# A helical minibinder against trypanosomatid CSL4

The target was the putative exosome component CSL4 from Trypanosomatidae, possibly a single domain of it. Its site spanned strands and loops, with hydrophobic patches bordered by arginines and acidic residues.

Target sequence: MSVAVTGTRVSPGAVLCGDGSLDDVRAGGGCFVRRRRVVASRLGVVQWAADGGEVAVLQPPANSNSAAAAVGPRPGAVVLVRVARVGRVGAHGEIIAVDGGWCGGGFRGVVRLEDIRPFRPSKNQLTPPPPAAAFQAGDVIAAVVISQSDVRQYQLSTIPEECGVLEATITVNNKVTRLLHIPGRRDAMYNPEDNTVHHRWCPLIPLP

Starting binder, 79 residues: SREKYYKKIKKFIDKLYKEYKKNRKDYDKASGMLLFLLIFSGSYSKEISEIFEELIKEFNKKLIEDFDEDYKEFVKKVQ

The two are predicted to dock like this:
């Protein structure tokens, strides 16, 4: 069942399409899928396709800086990424939002090991922690675009303090639990059900 | 301490609003800041998340007020 109708003014986070309708509805421009819901990614007006199979959020064209949807994110842009795969030398995922203006499917990002977190080799530790200590598949992370490495593939960094894992879950005994951030700590999150600590690379700000 | 968290979060959100005003109605950037805040804040304890929710509502209200005239004109064209 649709939560918002065409013409409704929405802001980022507004639920446009509820859990029960997800299989029948595609997320168009200005929205994305989160927690089995279609959610607005930008300020704008809801627009449903005539057949009801796609919903988008439109913005006034007069002051839009999103000049070309086909071009993709620029170096320096902040992106949201759903992590798909974590390997030994980096992590890979789908870019689901660019500065709040969605780009649609088909844009991929890679965070290489050296771009995950600041690291200075020392006698006590010569290699950085592995990518699996920062990210797991299914995580939603914030990252900055460094460069474009291929047509729809971008090199990303999570070094900036505002970057890292925004949302992560774990499954214990067939129960999915959302991990919580530890105020003031960048390298871990915790399971509130049992207080166990799990390695994740998180934004540091704004809390001590 | 709830008061210390409130002050830190408010300072951070006020900084984001100032940055938005500096960039003069970059709607995609403002949307990105809000989206970041909403997703990030949802993965804190209830006490901290509620502080974020309160302050994000204020931020969103300010953004909509600044955006309102262009937004109303756009809504007329869509309807």
């Amino acid at each position: 069942m649709s939560v918002a109708v065409t013409g409704t003014r929405v802001s980022p986070g507004a639920v446009l399409c509820g859990d029960g309708s997800l299989d029948d509805v595609r997320a168009g421009g200005g929205c994305f899928v989160r927690r089995r819901r279609v959610v607005a990614s930008r300020l704008g007006v809801v627009q449903w396709a005539a057949d009801g199979g796609e919903v988008a959020v439109l913005q006034p064209p007069a002051n839009s800086n999103s000049a070309a949807a086909a071009v993709g994110p620029r170096p320096g842009a902040v992106v949201l990424v759903r992590v798909a795969r974590v390997g030994r030398v980096g992590a890979h995922g789908e870019i689901i939002a660019v500065d709040g203006g969605w780009c649609g499917g088909g844009f991929r990002g890679v965070v290489r090991l050296e771009d995950i977190r600041p690291f200075r080799p020392s006698k006590n530790q010569l290699t950085p922690p592995p990518p699996a200590a920062a990210f797991q598949a299914g995580d939603v992370i914030a990252a900055v675009v460094i460069s474009q490495s291929d047509v729809r593939q971008y090199q990303l960094s999570t070094i900036p303090e505002e970057c890292g894992v925004l949302e992560a879950t774990i499954t214990v005994n067939n129960k999915v639990t959302r991990l919580l951030h530890i105020p003031g700590r960048r390298d871990a999150m915790y399971n509130p059900e049992d207080n166990t600590v799990h390695h994740r690379w998180c934004p540091l700000i704004p809390l001590p | 301490s709830r008061e210390k968290y409130y002050k830190k979060i408010k300072k951070f959100i006020d900084k984001l609003y100032k940055e938005y005003k500096k960039n003069r109605k970059d709607y995609d950037k403002a949307s990105g800041m809000l989206l970041f805040l909403l997703i990030f804040s949802g993965s804190y304890s209830k006490e901290i998340s509620e502080i974020f929710e309160e302050l994000i509502k204020e931020f969103n209200k300010k953004l909509i007020e600044d955006f309102d005239e262009d937004y109303k004109e756009f809504v007329k064209k869509v309807q």

All structures and binding effects here were model predictions, and experiments might show something different.

The binder's second helix lay across the middle of the site. Helix 1 met the target's C-terminal tail, and helix 3 extended to a patch around target Val45 and Pro60. Each round mutated the running best, initially the starting binder.

## Helix 2 and its flanking contacts

Round 1 tested Phe40→Leu in helix 2, where the ring had packed against target Leu166, His181, Pro203, Ile205 and Pro206. The mutation was predicted to be harmless but offered no gain and was not kept. Leucine retained only target Leu166 and His181, suggesting that this position's reach to the tail was dispensable.

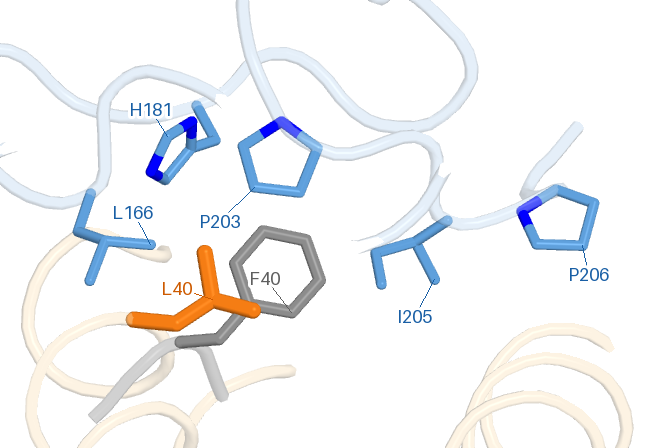
Phe40→Leu, with the old side chain gray, the new one orange, and target Leu166, His181, Pro203, Ile205 and Pro206 blue. In every panel, a dashed line is a polar contact in that particular model; a bond that most other predictions lack is treated as absent in the text.

Round 2 combined Asp26→Glu/Leu35→Val. Asp26, in a loop, had no lasting target contact, while Leu35 sat among target Pro12, Phe32, Ser41 and Leu80. The pair ranked lower and was dropped. Glu26 found no steady partner either, and Val35 touched only target Ser41 and Gly100. The shorter side chain probably underfilled the pocket, though its effect was not isolated.

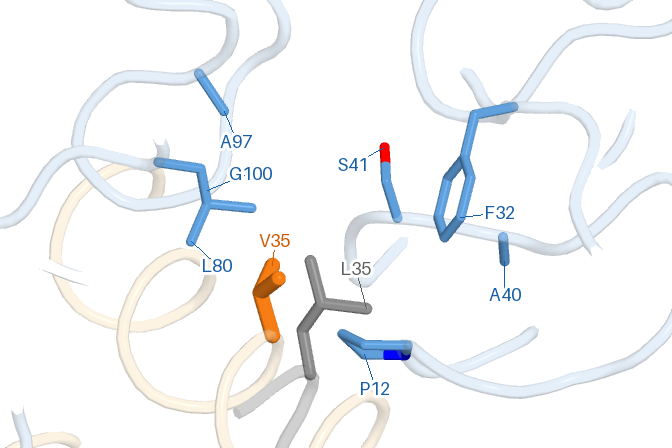
Leu35→Val beside target Pro12, Phe32, Ser41, Leu80 and Gly100.

In round 3, Ile9→Trp/Ser43→Glu replaced a helix 1 contact with target Leu207 and a serine hydrogen-bonded to the backbones of target Leu166 and His181. This was predicted to be severely damaging and was discarded. The binder could not be placed reliably, so no contacts explained the result. A new negative charge near target Glu167 and the bulk of tryptophan were both possible causes.

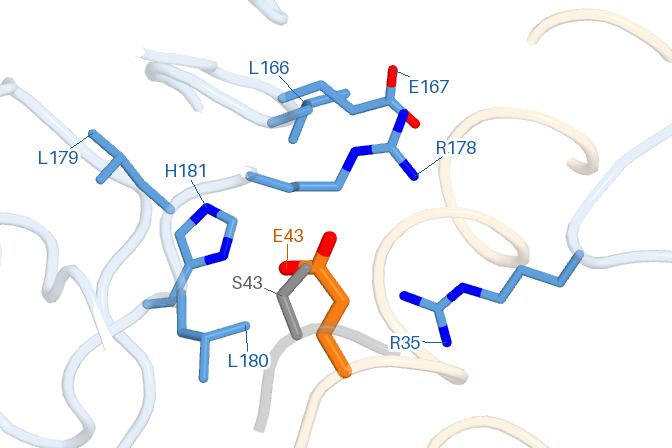
Ser43→Glu near target Arg35, Leu166, Glu167 and His181.

Round 4 introduced Leu35→Pro/Phe52→Tyr, changing the pocket leucine and a helix 3 ring that rested on target Pro206. The variant underperformed in silico and was set aside. The binder shifted, with Pro35 only grazing target Pro12 and Ser41, and Tyr52 scarcely reaching the tail. New salt bridges from binder Asp26 and Asp28 to target Arg74 did not compensate. Proline, lacking a backbone NH, may have disturbed helix 2.

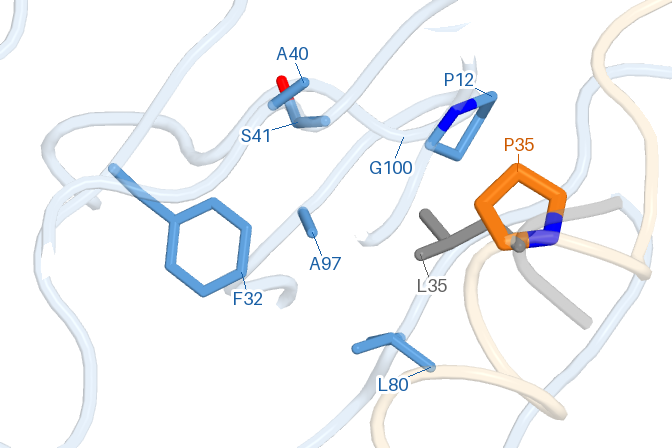
Leu35→Pro among target Pro12, Phe32, Ser41 and Leu80.

Round 5 tried Asp28→Gly/Phe67→Tyr. Asp28 in helix 2 had brushed target residues including Arg42, Gln59 and Asp99, and Phe67 in helix 3 had leaned on target Pro60. By the model, this design was less likely to bind, and it was not retained. Tyr67 had no stable contact, and binder Gly32 lost its backbone hydrogen bond to target Asp99. Glycine may have loosened the helix, or the added hydroxyl may have suited its surroundings poorly.

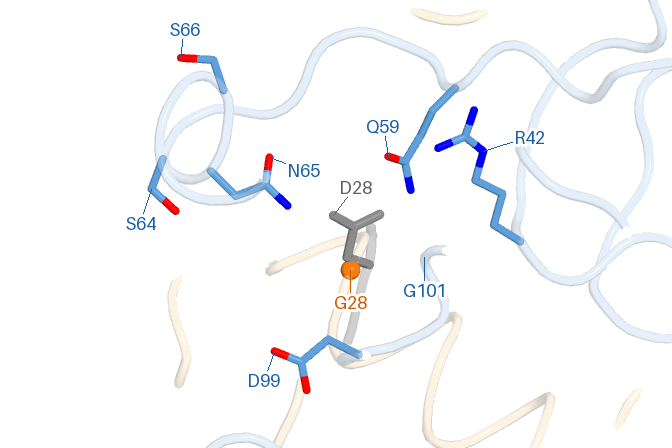
Asp28→Gly near target Arg42, Gln59, Asn65 and Asp99.

Round 6 paired Leu35→Ala/Phe52→Met, again altering the contacts with the target's Phe32 pocket and Pro206. It ranked far lower, leaving the running best unchanged. No dependable binding arrangement emerged. Alanine would fill little of the pocket, consistent with the other Leu35 variants, but losing the Phe52 ring could also have mattered.

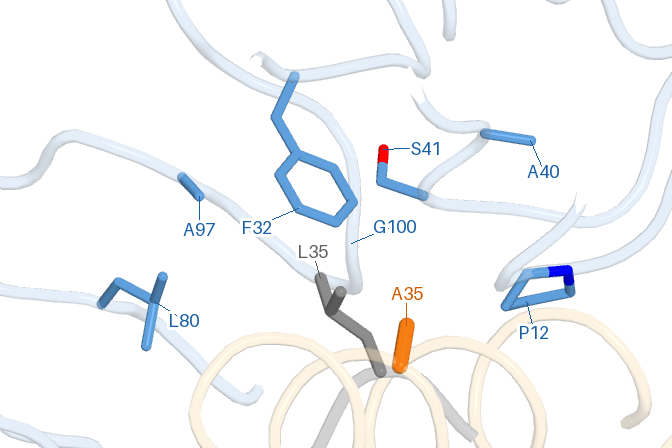
Leu35→Ala with target Pro12, Phe32, Ser41 and Leu80.

## The far end of helix 3

Round 7 made the single mutation Phe74→Tyr, at a ring lying against target Val45 and Leu58 through Pro61. It was predicted to be tolerated, without displacing the running best. Tyrosine kept only the two prolines, while binder Ile64 gained contact with target Ser11. The broader footprint of phenylalanine appeared unnecessary.

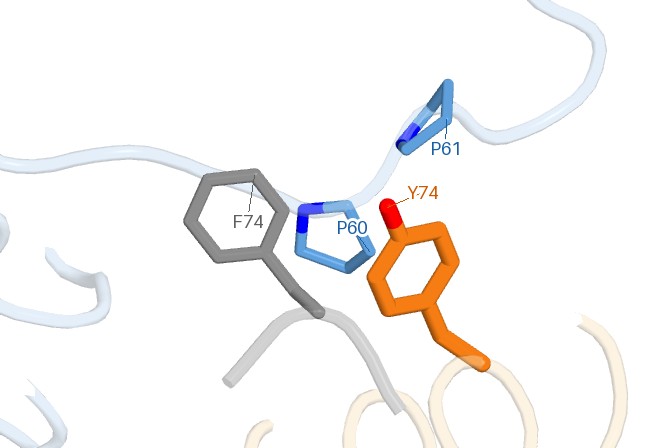
Phe74→Tyr beside target Pro60 and Pro61, with the old binder superimposed on the new pose.

## The C-terminal half of helix 2

Round 8 tested Ile39→Arg, where isoleucine had packed against target Arg34 and Leu166. The mutation was predicted to be very harmful and was dropped. The model gave no trustworthy placement to inspect. Plausibly, a positive charge was unwelcome between a leucine and another arginine.

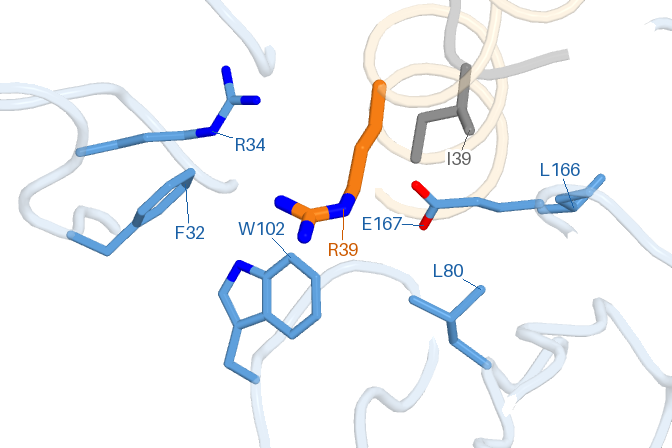
Ile39→Arg near target Phe32, Arg34, Leu166 and Glu167.

Round 9 tested Gly42→Ser, where glycine had only skimmed target Arg35 and Arg178. This design ranked higher and became the running best. Serine hydrogen-bonded to target Arg34 and Arg35, and binder Phe67 settled against target Gly44 and Val45, although binder Gly32 lost its bond to target Asp99. A small hydroxyl-bearing side chain likely gave the arginines a partner without crowding them.

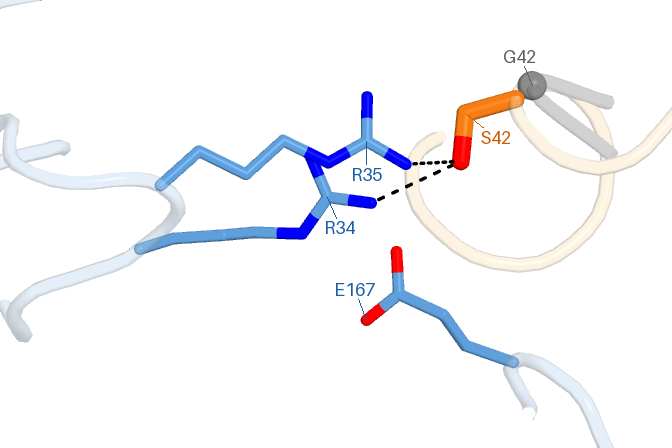
Gly42→Ser beside target Arg34, Arg35 and Glu167.

Round 10 brought Phe36→Tyr/Ser43→Asn. Phe36 had rested on target Ala142 and Leu166, and Ser43 had bonded to the target backbone at Leu166 and His181. The pair was predicted to be advantageous, and both mutations were carried forward with Ser42. Those contacts survived, while Tyr36 added packing against target Glu162 and a hydrogen bond to its backbone. Asn43 added hydrogen bonds to target Arg35 and Glu167, as binder Ser42 released that arginine. Each mutation seemed to extend an existing fit with neutral polar groups, but their contributions could not be separated.

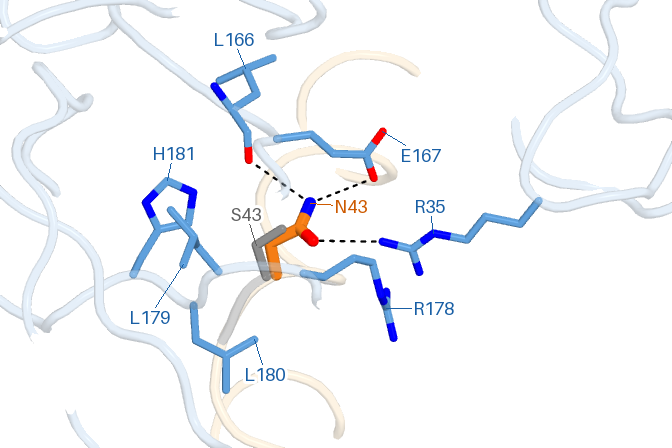
Ser43→Asn among target Arg35, Leu166, Glu167, Arg178 and His181.

## Helix 3 and its neighbouring helices

In round 11, Asp68→Trp replaced a residue that formed a salt bridge with target Arg9. The design ranked about level with the running best and was not adopted. Tryptophan lay against target Arg9, Gly44 and Val45, while binder Phe74 lost some packing and binder Asn60 lost its hydrogen bond to target Ser11. The new surface burial may have roughly offset these losses.

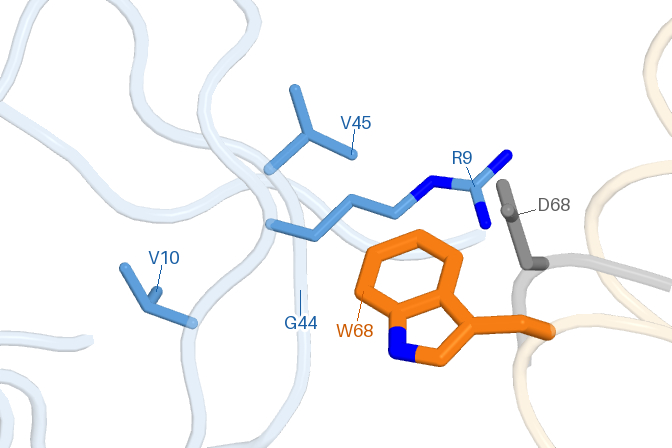
Asp68→Trp beside target Arg9, Gly44 and Val45.

Round 12 applied Tyr27→Lys/Leu63→Gln to residues in helices 2 and 3 that both packed against target Leu43. The variant underperformed badly in silico and was discarded. Both replacements made only glancing contact with that leucine, and binder Asn43 lost its hold on target Glu167. The more polar side chains probably covered this hydrophobic spot poorly.

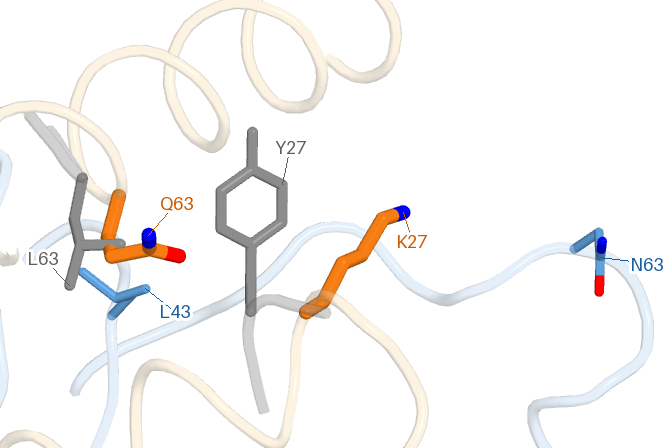
Tyr27→Lys/Leu63→Gln with target Leu43 and Asn63.

Round 13 examined Phe74→Ile, at the ring then touching target Val45, Leu58, Gln59 and Pro60. Predicted to be harmless but no improvement, it was not kept. Isoleucine contacted target Pro60 and Pro61, as tyrosine had, which suggested that an aromatic ring was optional here.

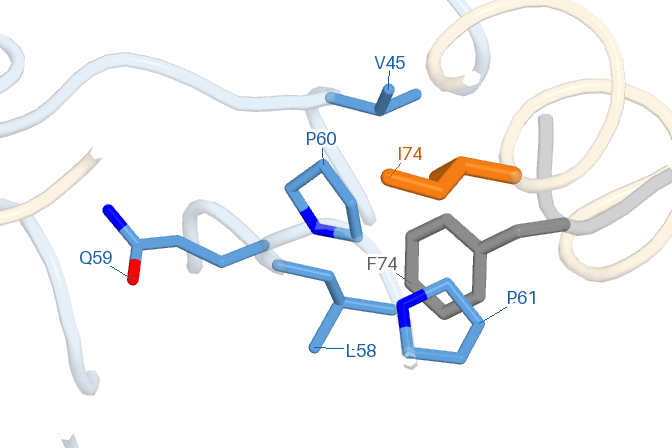
Phe74→Ile near target Val45, Leu58, Gln59, Pro60 and Pro61.

Round 14 joined Ile39→Trp/Tyr71→Ile. Ile39 had contacted target Leu166 and Glu167, and Tyr71 had contacted target Pro60. The model judged this design much less likely to bind, so the running best stood. Trp39 additionally reached target Phe32, Arg34, Ile96 and Val140, and Ile71 kept its proline contact, but binder Asn43 lost its bond to target Glu167. Despite its wider reach, tryptophan may have strained the neighbouring fit, although removing Tyr71 could also have been responsible.

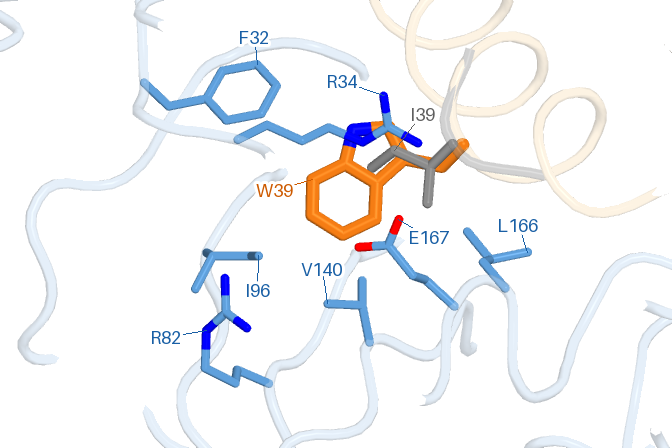
Ile39→Trp among target Phe32, Arg34, Ile96, Val140, Leu166 and Glu167.

## The target's tail and central strands

Round 15 made Phe12→Arg/Phe52→Val, changing rings from helices 1 and 3 that converged on target Ile205. It ranked far lower and was rejected. Neither new residue held a target contact, and binder Tyr5 and Lys8 came away from target Leu207. The rings probably formed a hydrophobic seat for the tail and may also have supported the binder's fold.

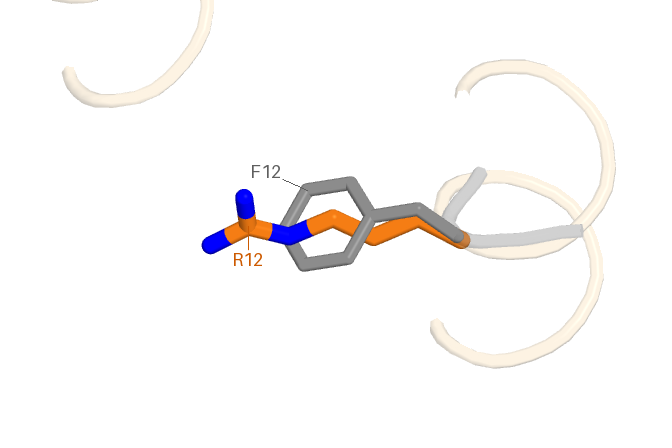
Phe12→Arg, with the old binder superimposed on the new pose and no target residue near enough to draw.

Round 16 combined Leu38→Tyr/Phe40→Leu in helix 2. Leu38 had touched target Gly13, and Phe40 had touched target Leu166, His181, Pro203 and Ile205. The pair outperformed the running best in silico and replaced it. Tyr38 kept target Gly13, added packing with target Arg34 and Val39, and hydrogen-bonded to that arginine. Leu40 retained target Leu166 and His181. Because Phe40→Leu alone had been neutral, albeit in the starting binder, the longer reach and hydroxyl of Tyr38 were the likelier source of the gain.

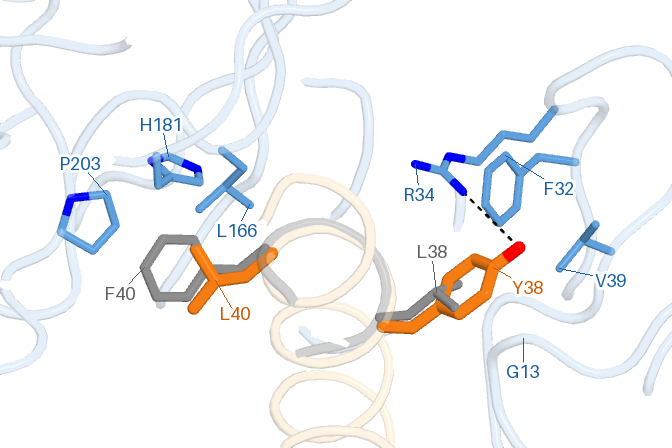
Leu38→Tyr/Phe40→Leu with target Gly13, Arg34, Val39, Leu166 and His181.

## The whole interface

The overall best design came from round 16 and carried Phe36→Tyr/Leu38→Tyr/Phe40→Leu/Gly42→Ser/Ser43→Asn, all in helix 2. It ranked far higher than the start, with a confidently predicted interface.

Final sequence: SREKYYKKIKKFIDKLYKEYKKNRKDYDKASGMLLYLYILSSNYSKEISEIFEELIKEFNKKLIEDFDEDYKEFVKKVQ

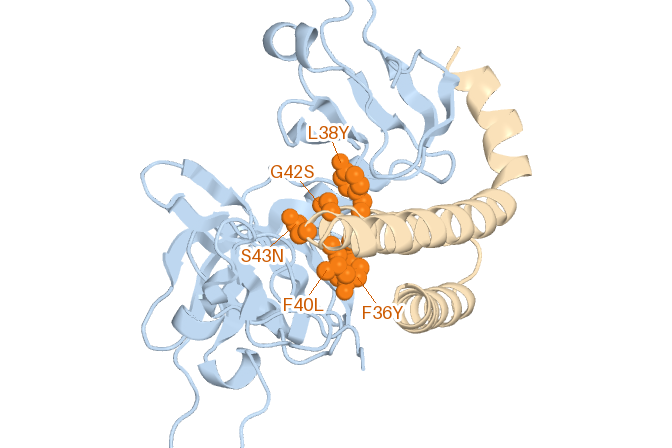
The final complex, with the target pale blue, the binder pale orange and the side chains that differ from the start as orange spheres.

The predictions favored a central helix that kept its hydrophobic contacts and added neutral hydrogen-bonding groups around them. That meant leucine at binder position 35 for the target's Phe32 pocket and isoleucine at 39 against target Leu166. Around these sat tyrosines at 36 and 38, reaching target Glu162 and Arg34, and serine at 42 with asparagine at 43, engaging the target's Arg34, Arg35, Glu167 and Arg178 rim. On the flanks, paired mutations supported keeping binder Phe12 and Phe52 against target Ile205, and Tyr27 and Leu63 near target Leu43.

Binder positions 40, 68 and 74 were more forgiving, accepting leucine, tryptophan, and tyrosine or isoleucine, respectively. The predictions argued most directly against arginine at 39. With less certainty, since each came with a second mutation, they also disfavored small residues or proline at 35, tryptophan at 39, glutamate at 43, glycine at 28, and polar replacements for the side chains covering target Leu43 and Ile205.